# An antibody Fv against a Chloroflexota ester cyclase

The starting design is an antibody Fv whose heavy and light chains lie across a helix and neighbouring loops of an ester cyclase from Chloroflexota. All structures and binding outcomes here are computed predictions, not laboratory measurements.

Target sequence: MSSDVNAAVVRRYVEGIWNQGLFDIAGDLIAPDHVRHDPLLENDIVGIDAVLNQVSALRTALPDLHFEALIYPGEDEFVTRRWTMTGTHRGEWMGFAPTGTKIVNTGMALSRFEVGKIAEEWIQRDDIGLLRQLEERQGVS

Starting design: VH: QVQLVQSGAEVKKPGASVKVSCKAFGYNFTKSAIHWVRQAPGQGLEWVGWIIIRVGYTRYAQKFQGRVTMTRDTSISTAYMELSRLRSDDTAVYYCARHPLGGSLRFPSWGQGTMVTVSS VL: DIQMTQSPSSVSASVGDRVTIACQASQYIDNYLNWYQQRPGKAPQLLIYKASNLHSGVPSRFSGSGSGTDFTLTINSLQPEDFATYYCQQSYRFPPTFGGGTKLEIK

A model of the two together, with the target as the first chain:
Amino acid sequence: MSSDVNAAVVRRYVEGIWNQGLFDIAGDLIAPDHVRHDPLLENDIVGIDAVLNQVSALRTALPDLHFEALIYPGEDEFVTRRWTMTGTHRGEWMGFAPTGTKIVNTGMALSRFEVGKIAEEWIQRDDIGLLRQLEERQGVS
Amino acid sequence: QVQLVQSGAEVKKPGASVKVSCKAFGYNFTKSAIHWVRQAPGQGLEWVGWIIIRVGYTRYAQKFQGRVTMTRDTSISTAYMELSRLRSDDTAVYYCARHPLGGSLRFPSWGQGTMVTVSS
Amino acid sequence: DIQMTQSPSSVSASVGDRVTIACQASQYIDNYLNWYQQRPGKAPQLLIYKASNLHSGVPSRFSGSGSGTDFTLTINSLQPEDFATYYCQQSYRFPPTFGGGTKLEIK
Repeated sequence: MSSDVNAAVVRRYVEGIWNQGLFDIAGDLIAPDHVRHDPLLENDIVGIDAVLNQVSALRTALPDLHFEALIYPGEDEFVTRRWTMTGTHRGEWMGFAPTGTKIVNTGMALSRFEVGKIAEEWIQRDDIGLLRQLEERQGVS
Repeated sequence: QVQLVQSGAEVKKPGASVKVSCKAFGYNFTKSAIHWVRQAPGQGLEWVGWIIIRVGYTRYAQKFQGRVTMTRDTSISTAYMELSRLRSDDTAVYYCARHPLGGSLRFPSWGQGTMVTVSS
Repeated sequence: DIQMTQSPSSVSASVGDRVTIACQASQYIDNYLNWYQQRPGKAPQLLIYKASNLHSGVPSRFSGSGSGTDFTLTINSLQPEDFATYYCQQSYRFPPTFGGGTKLEIK
């Protein structure tokens, strides 16, 4: 599958799943045995349902979640993206009670494709900056 | 069975340092945070600080800032609290407490406590 | 920091009594309030989290209520093993803070 076709799948993934919560399209975009490597978590996120659970948890904590992504087709089966995430902290997240404050966080991801679907992802984001925002913005109102 | 086992009691002189250990059993150590809470004799509970195990992120109560360091060694599932420039009013039982990162902040598991006595 | 005030500081009661312990936060904390029991010489033990949720293994005679700034812990049909000190703790903002404690004494 060409990287341009795979980049289009990543764009649908970011916009449809993460930004809009359109979980019905997940089977078109994500391989059934998908693995997501998140360095904040001890264990990988395995399978479509586990990925959607992570998306759902984040969208609940940040109901106005929005990823702005720059998507870069890579060689063969790889696509990279650089993203900025914004949202308002309205729900319980990572042990933090909602603060009502705006969160801005950045990161990158590498997606590996199998048969036109995202099969594996490696996530790198500013975890320390995120945690600092959650802790330091406690009590702003 | 979740269990936190702390190092033994310490007797120190003013100006010294103490390092208390807290070894975790029966759960995924890196999916949690460890908080340190102390209790002076006959007194209530006082939060000292915390560490998020996976990434090593720490924050300390303002009164301990500059005197406390919290670390961990994930290879042996152990958290540490080091308190320096000890004074007599640091005499307390020091507890480690598990904070599961999957929900609201709460401490379902506590170590047995480590008595630190600071006397001249 | 959010100040947590418990009342009373101590209470004497008999086995079988109903006991109510109050906890007040210095500012709004929604329902982010936990309760702990500490028996003499022991570490604290979680009883209630998020104001009203009973922690696994805690007897049903314990219950919690409240939201906003005013919270209560109720012990129905007091048992000999309930003789302990009780602490509230807010989990709404860092740093987490504890109430001064309520010592429950058997008459």

Numbering runs sequentially along each chain. Antibody residues are marked heavy or light, and all others belong to the target.

Heavy CDR2 covers the helix bearing Ile128, Leu131 and Glu135, while heavy CDR1 meets the loop around Glu42. Heavy CDR3 and the light chain share another loop, from Glu92 to Pro98.

## The Glu42 and Gly95 loops

The first mutant carries heavy p.Asn28Gln, where the asparagine rests against Glu42. Predicted binding is essentially unchanged. The glutamine only grazes Glu42 and Asn43, suggesting that this contact contributes little, and the starting design is retained.

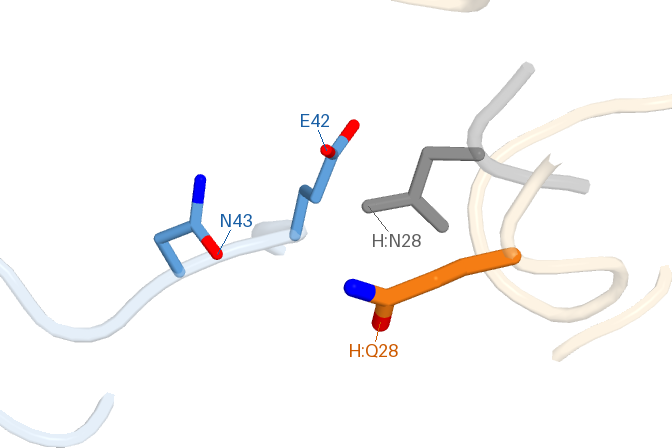
Heavy p.Asn28Gln beside Glu42 and Asn43, with the old side chain gray, the new one orange and target residues blue. These views use one predicted model apiece and draw its polar contacts as dashes; only those that persist from model to model count as bonds in the text.

The next mutant combines heavy p.Lys31Arg, heavy p.His99Phe and light p.Phe94Arg. The lysine lies against Glu42, the histidine brushes Gly95, and the outgoing phenylalanine contacts Phe96 and Gln138. This mutant is predicted to bind better and becomes the best design so far.

Heavy Arg31 spreads over Pro39, Leu41 and Glu42 and forms a salt bridge with Asp44. Heavy Phe99 settles on Met94 and Gly95, while light Arg94 pairs with Glu135 and hydrogen-bonds to the Gly95 backbone. Arginines plausibly suit this acidic surface, though this comparison cannot divide the credit.

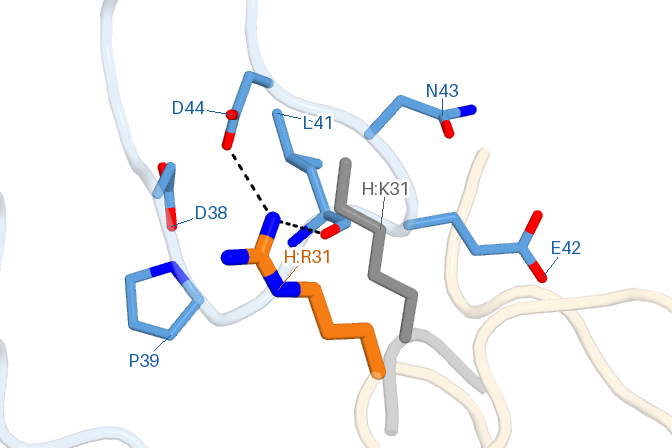
Heavy p.Lys31Arg near Pro39, Leu41, Glu42 and Asp44, with the old binder laid onto the new pose.

Heavy p.Arg59His, heavy p.Leu101Trp and light p.Tyr92Ile come together. The arginine forms a salt bridge with Glu135, the leucine skims Leu40 and Met94, and the tyrosine leans on Ala97. Predicted binding is much weaker, and the set is dropped. The tryptophan adds contact with Leu40, Leu41 and Met94, and the isoleucine still meets Ala97, but the histidine offers Glu135 a hydrogen bond in place of the salt bridge. Lost charge or awkward bulk could be responsible.

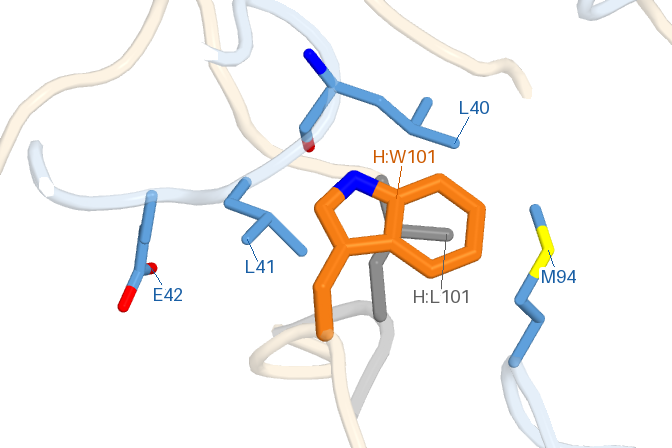
Heavy p.Leu101Trp beside Leu40, Leu41, Glu42 and Met94.

Another mutant joins heavy p.Phe99Leu, heavy p.Ser104Glu and light p.Tyr32Ile. The phenylalanine sits on Met94 and Gly95, the serine grazes Glu92 and Gly95, and the tyrosine covers Glu92, Ala97 and Pro98. The combination is far inferior by the score and is discarded. Its placement is too uncertain to read contacts from. Removing aromatic rings while putting a negative charge near Glu92 is a possible cause.

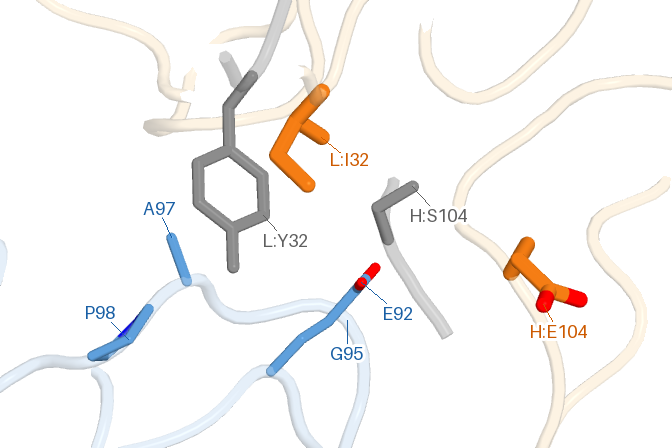
Light p.Tyr32Ile and heavy p.Ser104Glu with Glu92, Gly95, Ala97 and Pro98.

## The helix and its surroundings

Heavy p.Ile52Val trims a side chain that rests on Leu131. Predicted binding is much stronger, making this the best design so far. Valine keeps the Leu131 contact, while heavy Trp50 now reaches Phe96, heavy Tyr57 meets Arg132, and heavy Arg59 pairs with Glu136. The smaller residue may let its neighbours settle more snugly against the target.

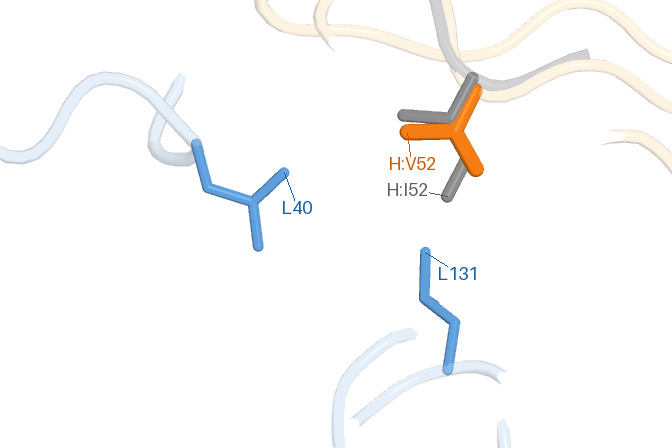
Heavy p.Ile52Val near Leu40 and Leu131.

Light p.Arg94Phe restores the starting residue where arginine engages Gly95, Phe96, Glu135 and Gln138. The mutant is expected to be a weaker binder, so arginine stays. The ring contacts Phe96, Glu135 and Gln138 but supplies neither the salt bridge nor the hydrogen bond to Gly95. Because this mutation stands alone, it supports a role for those polar interactions.

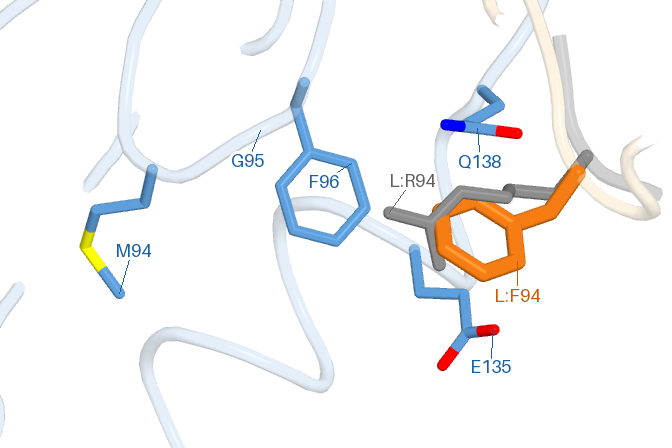
Light p.Arg94Phe among Gly95, Phe96, Glu135 and Gln138.

## The loops around Asp44 and Glu92

Heavy p.Arg31Leu, heavy p.Ser104Pro and heavy p.Leu105Val span both loops. The arginine contacts Pro39, Leu41, Glu42 and Asp44, the serine brushes Glu92 and Gly95, and the outgoing leucine lies on Gly95. This mutant is predicted to bind far worse and is set aside. Heavy Leu31 keeps Leu41 and Glu42 but cannot pair with Asp44. The proline meets Glu92, and the valine scarcely reaches Gly95. Lost charge, shorter reach and a stiffer backbone may each contribute.

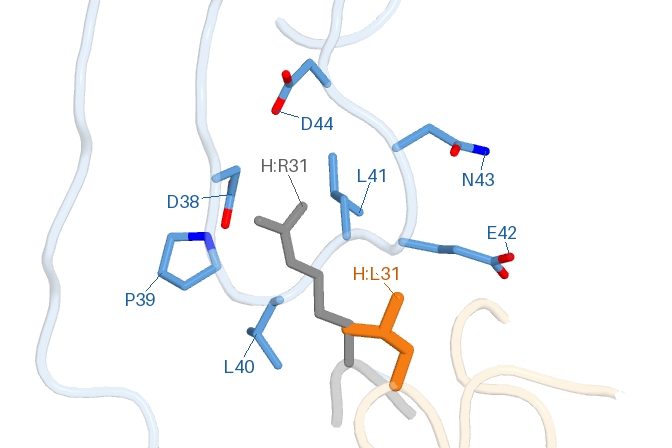
Heavy p.Arg31Leu beside the target loop from Asp38 to Asp44.

## The helix from Asp127 to Glu135

Heavy p.Val55Ile enlarges a residue touching Ile128. The two designs are about level by the score, and valine remains. Isoleucine also reaches Asp127, while heavy Arg59 switches from Glu136 to Glu135 and the light chain loses contacts with Gln138. The position appears to tolerate the extra bulk without net benefit.

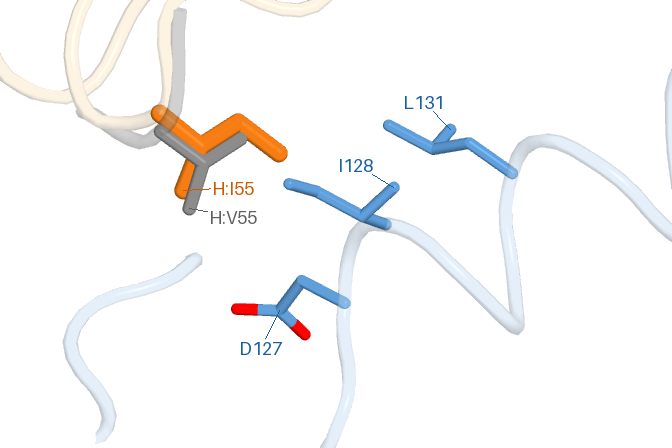
Heavy p.Val55Ile beside Asp127, Ile128 and Leu131.

Heavy p.Tyr57Lys replaces a tyrosine that lies across Ile128, Leu131 and Arg132 and hydrogen-bonds to Glu135. A much weaker binder is expected, so tyrosine is kept. Lysine retains Leu131 and Arg132 and pairs with Glu135, but it loses Ile128, and light Arg94 loses its own bridge to Glu135. The mutation seems to give up a broad ring surface merely to exchange one salt bridge for another.

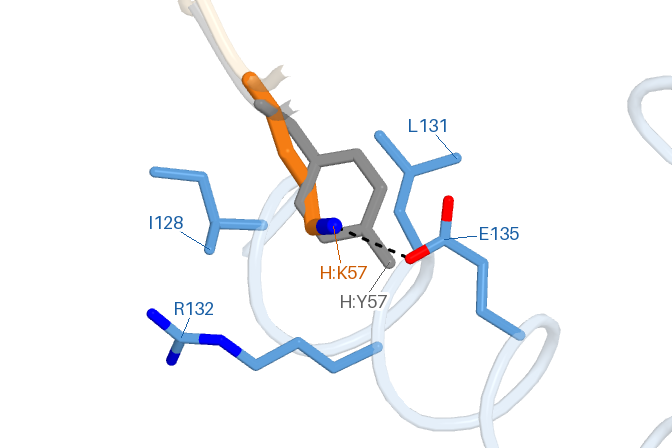
Heavy p.Tyr57Lys with Ile128, Leu131, Arg132 and Glu135.

## The loops beside the helix

In light p.Tyr32Lys, the outgoing tyrosine hydrogen-bonds to Glu92 and rests on Glu92, Ala97 and Pro98. Predicted binding is weaker, and the mutation is not adopted. Lysine forms a salt bridge with Glu92 but leaves Ala97 and Pro98, while light Lys50 loses its hold on Glu92. Here too, a new charge apparently displaces an existing partner at the cost of ring packing.

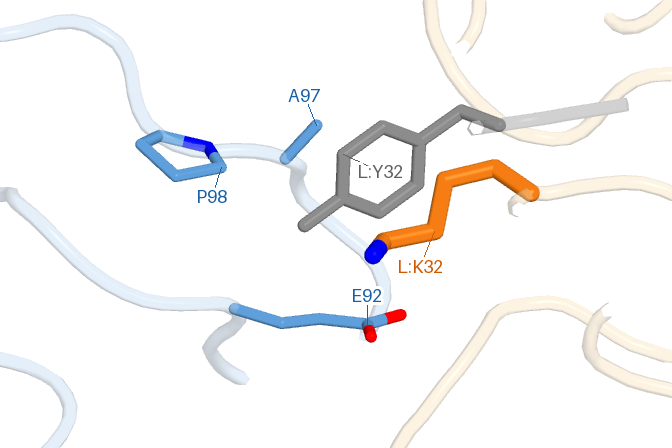
Light p.Tyr32Lys beside Glu92, Ala97 and Pro98.

The next mutant carries heavy p.Arg31Tyr, heavy p.Arg54Asn and heavy p.Arg98Lys. These arginines form salt bridges with Asp44, Asp127 and Glu42, respectively. By the score it is inferior, so the arginines stay. The tyrosine lies along Leu40, Leu41 and Glu42, the asparagine hydrogen-bonds to the Pro39 backbone, and the lysine finds no lasting partner. The lost salt bridges are a likely cause, though their separate worth is unknown.

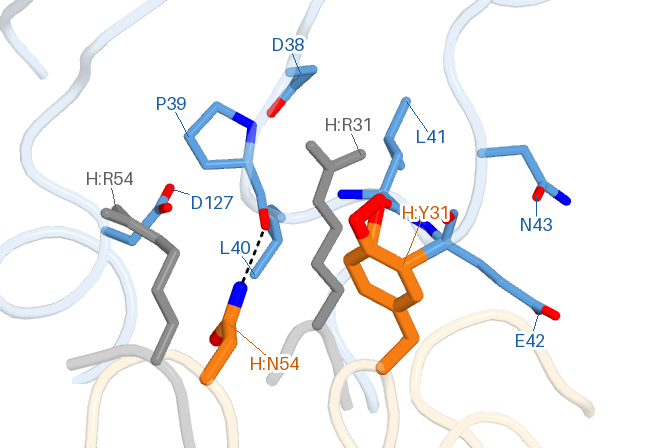
Heavy p.Arg31Tyr and heavy p.Arg54Asn with Pro39, Leu40, Leu41, Glu42 and Asp127.

Heavy p.Gly102Ile accompanies light p.Lys50Asn and light p.Arg94Val. The glycine skims Met94 and Gly95, the lysine pairs with Glu92, and the arginine engages Gly95, Phe96, Glu135 and Gln138. The mutant is predicted to bind much worse and goes no further. The isoleucine only grazes Leu41, the asparagine hydrogen-bonds to Glu92, and the valine holds just Gln138. Losing the bridges to Glu92 and Glu135 probably hurts, and replacing glycine may also strain heavy CDR3.

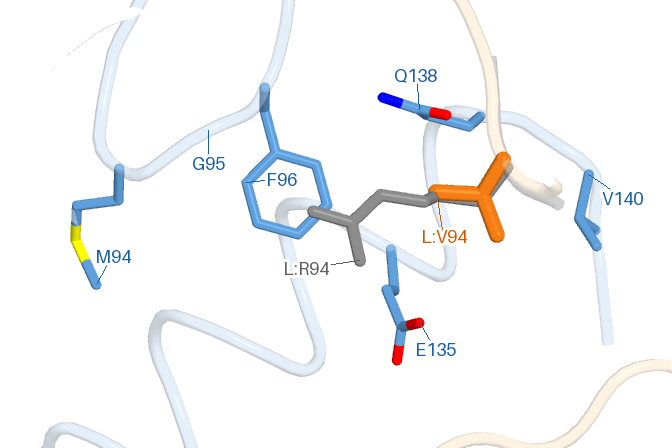
Light p.Arg94Val near Gly95, Phe96, Glu135 and Gln138.

## Around Met94 to Ala97

Heavy p.Trp50Asn, light p.Tyr32Ser and light p.Ser91Leu form another set. The tryptophan contacts Phe96 and hydrogen-bonds to Glu135, the tyrosine covers Glu92, Ala97 and Pro98, and light Ser91 brushes Ala97. Predicted binding is far weaker, and none of them is kept. No reliable arrangement of the complex emerges, so the loss of large aromatic surfaces is only a tentative explanation.

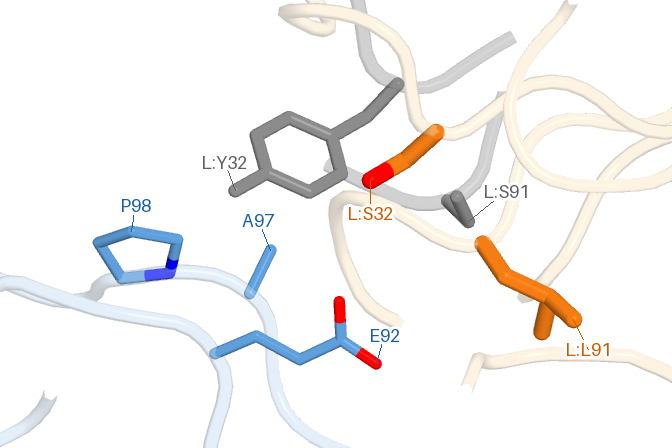
Light p.Tyr32Ser and light p.Ser91Leu with Glu92, Ala97 and Pro98.

Heavy p.Phe99His returns the starting residue to a position where phenylalanine presses on Met94 and Gly95. This mutant is predicted to bind worse, leaving phenylalanine in place. Histidine makes only glancing contact with those residues, and heavy Leu105 comes away from Gly95. A nonpolar ring seems better matched to this methionine and glycine patch.

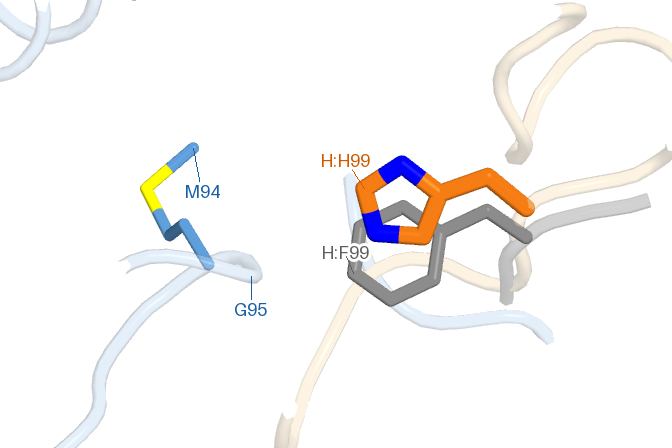
Heavy p.Phe99His beside Met94 and Gly95.

Light p.Ser91Ile changes the serine that just reaches Ala97. The result is expected to be a stronger binder and becomes the best design so far. Isoleucine's contact with Ala97 is similarly faint. Elsewhere, heavy Arg31 gains a hydrogen bond to the Asp38 backbone and heavy Arg54 meets Leu40, while some contacts with Met94, Gly95 and Ile128 disappear. The contacts do not clearly explain the gain, which might arise from packing within the antibody.

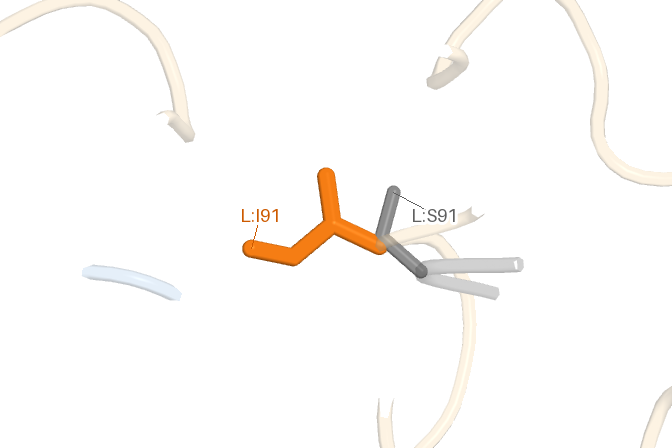
Light p.Ser91Ile, with no target residue near enough to be drawn.

## Around Pro39, Asp127 and Ala97

Heavy p.Arg54Asp is combined with light p.Asn53Thr and light p.Ile91Glu. The arginine lies on Pro39 and Leu40, hydrogen-bonds to Gln124 and pairs with Asp127. The asparagine has no stable target contact, and the isoleucine grazes Ala97. The mutant is far inferior by the score and is not carried forward. The aspartate scarcely reaches Pro39, neither new light residue engages the target, and heavy CDR1 loses contacts with Glu42. Repulsion from Asp127 is plausible, as is a poorly accommodated charge at light 91.

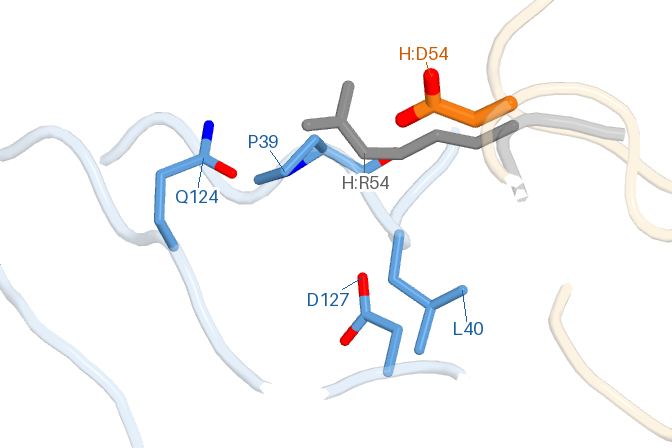
Heavy p.Arg54Asp with Pro39, Leu40, Gln124 and Asp127.

## The whole interface

The best design overall carries heavy p.Lys31Arg, heavy p.Ile52Val, heavy p.His99Phe, light p.Ser91Ile and light p.Phe94Arg. Its predicted binding is much stronger than that of the starting design, and its interface is modelled with confidence.

Final design: VH: QVQLVQSGAEVKKPGASVKVSCKAFGYNFTRSAIHWVRQAPGQGLEWVGWIVIRVGYTRYAQKFQGRVTMTRDTSISTAYMELSRLRSDDTAVYYCARFPLGGSLRFPSWGQGTMVTVSS VL: DIQMTQSPSSVSASVGDRVTIACQASQYIDNYLNWYQQRPGKAPQLLIYKASNLHSGVPSRFSGSGSGTDFTLTINSLQPEDFATYYCQQIYRRPPTFGGGTKLEIK

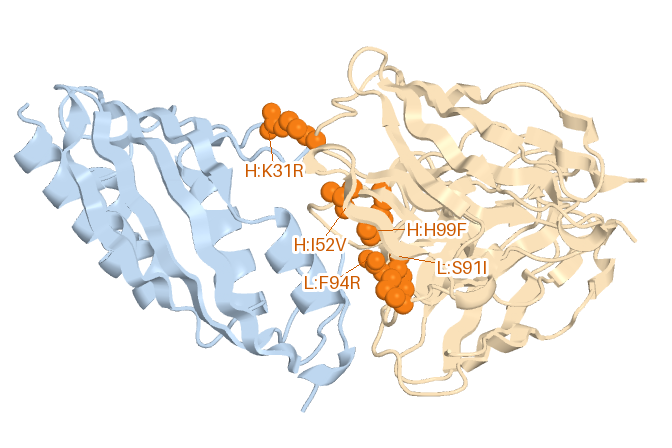
The final complex, with the target pale blue, the binder pale orange and side chains that differ from the start as orange spheres.

The predictions favor positive side chains placed to reach this target's acidic residues. The clearest case is arginine at light 94, which links Glu135 and the Gly95 backbone. Heavy Arg31, heavy Arg54, heavy Arg59, heavy Arg98 and light Lys50 pair with Asp44, Asp127, Glu136, Glu42 and Glu92, respectively, although their support comes only from combined mutations.

They also favor aromatic rings: tyrosine at heavy 57 against the helix, tyrosine at light 32 over Ala97 and Pro98, and phenylalanine at heavy 99 by Gly95. Heavy Trp50 against Phe96 probably belongs with them. Among aliphatic residues, valine is strongly preferred to isoleucine at heavy 52, either serves at heavy 55, and isoleucine is preferred to serine at light 91.

The predictions argue against trading those tyrosines for lysine simply because a glutamate is near, and against stripping out established salt bridges. Less directly, they caution against adding negative charge beside Glu92 or Asp127.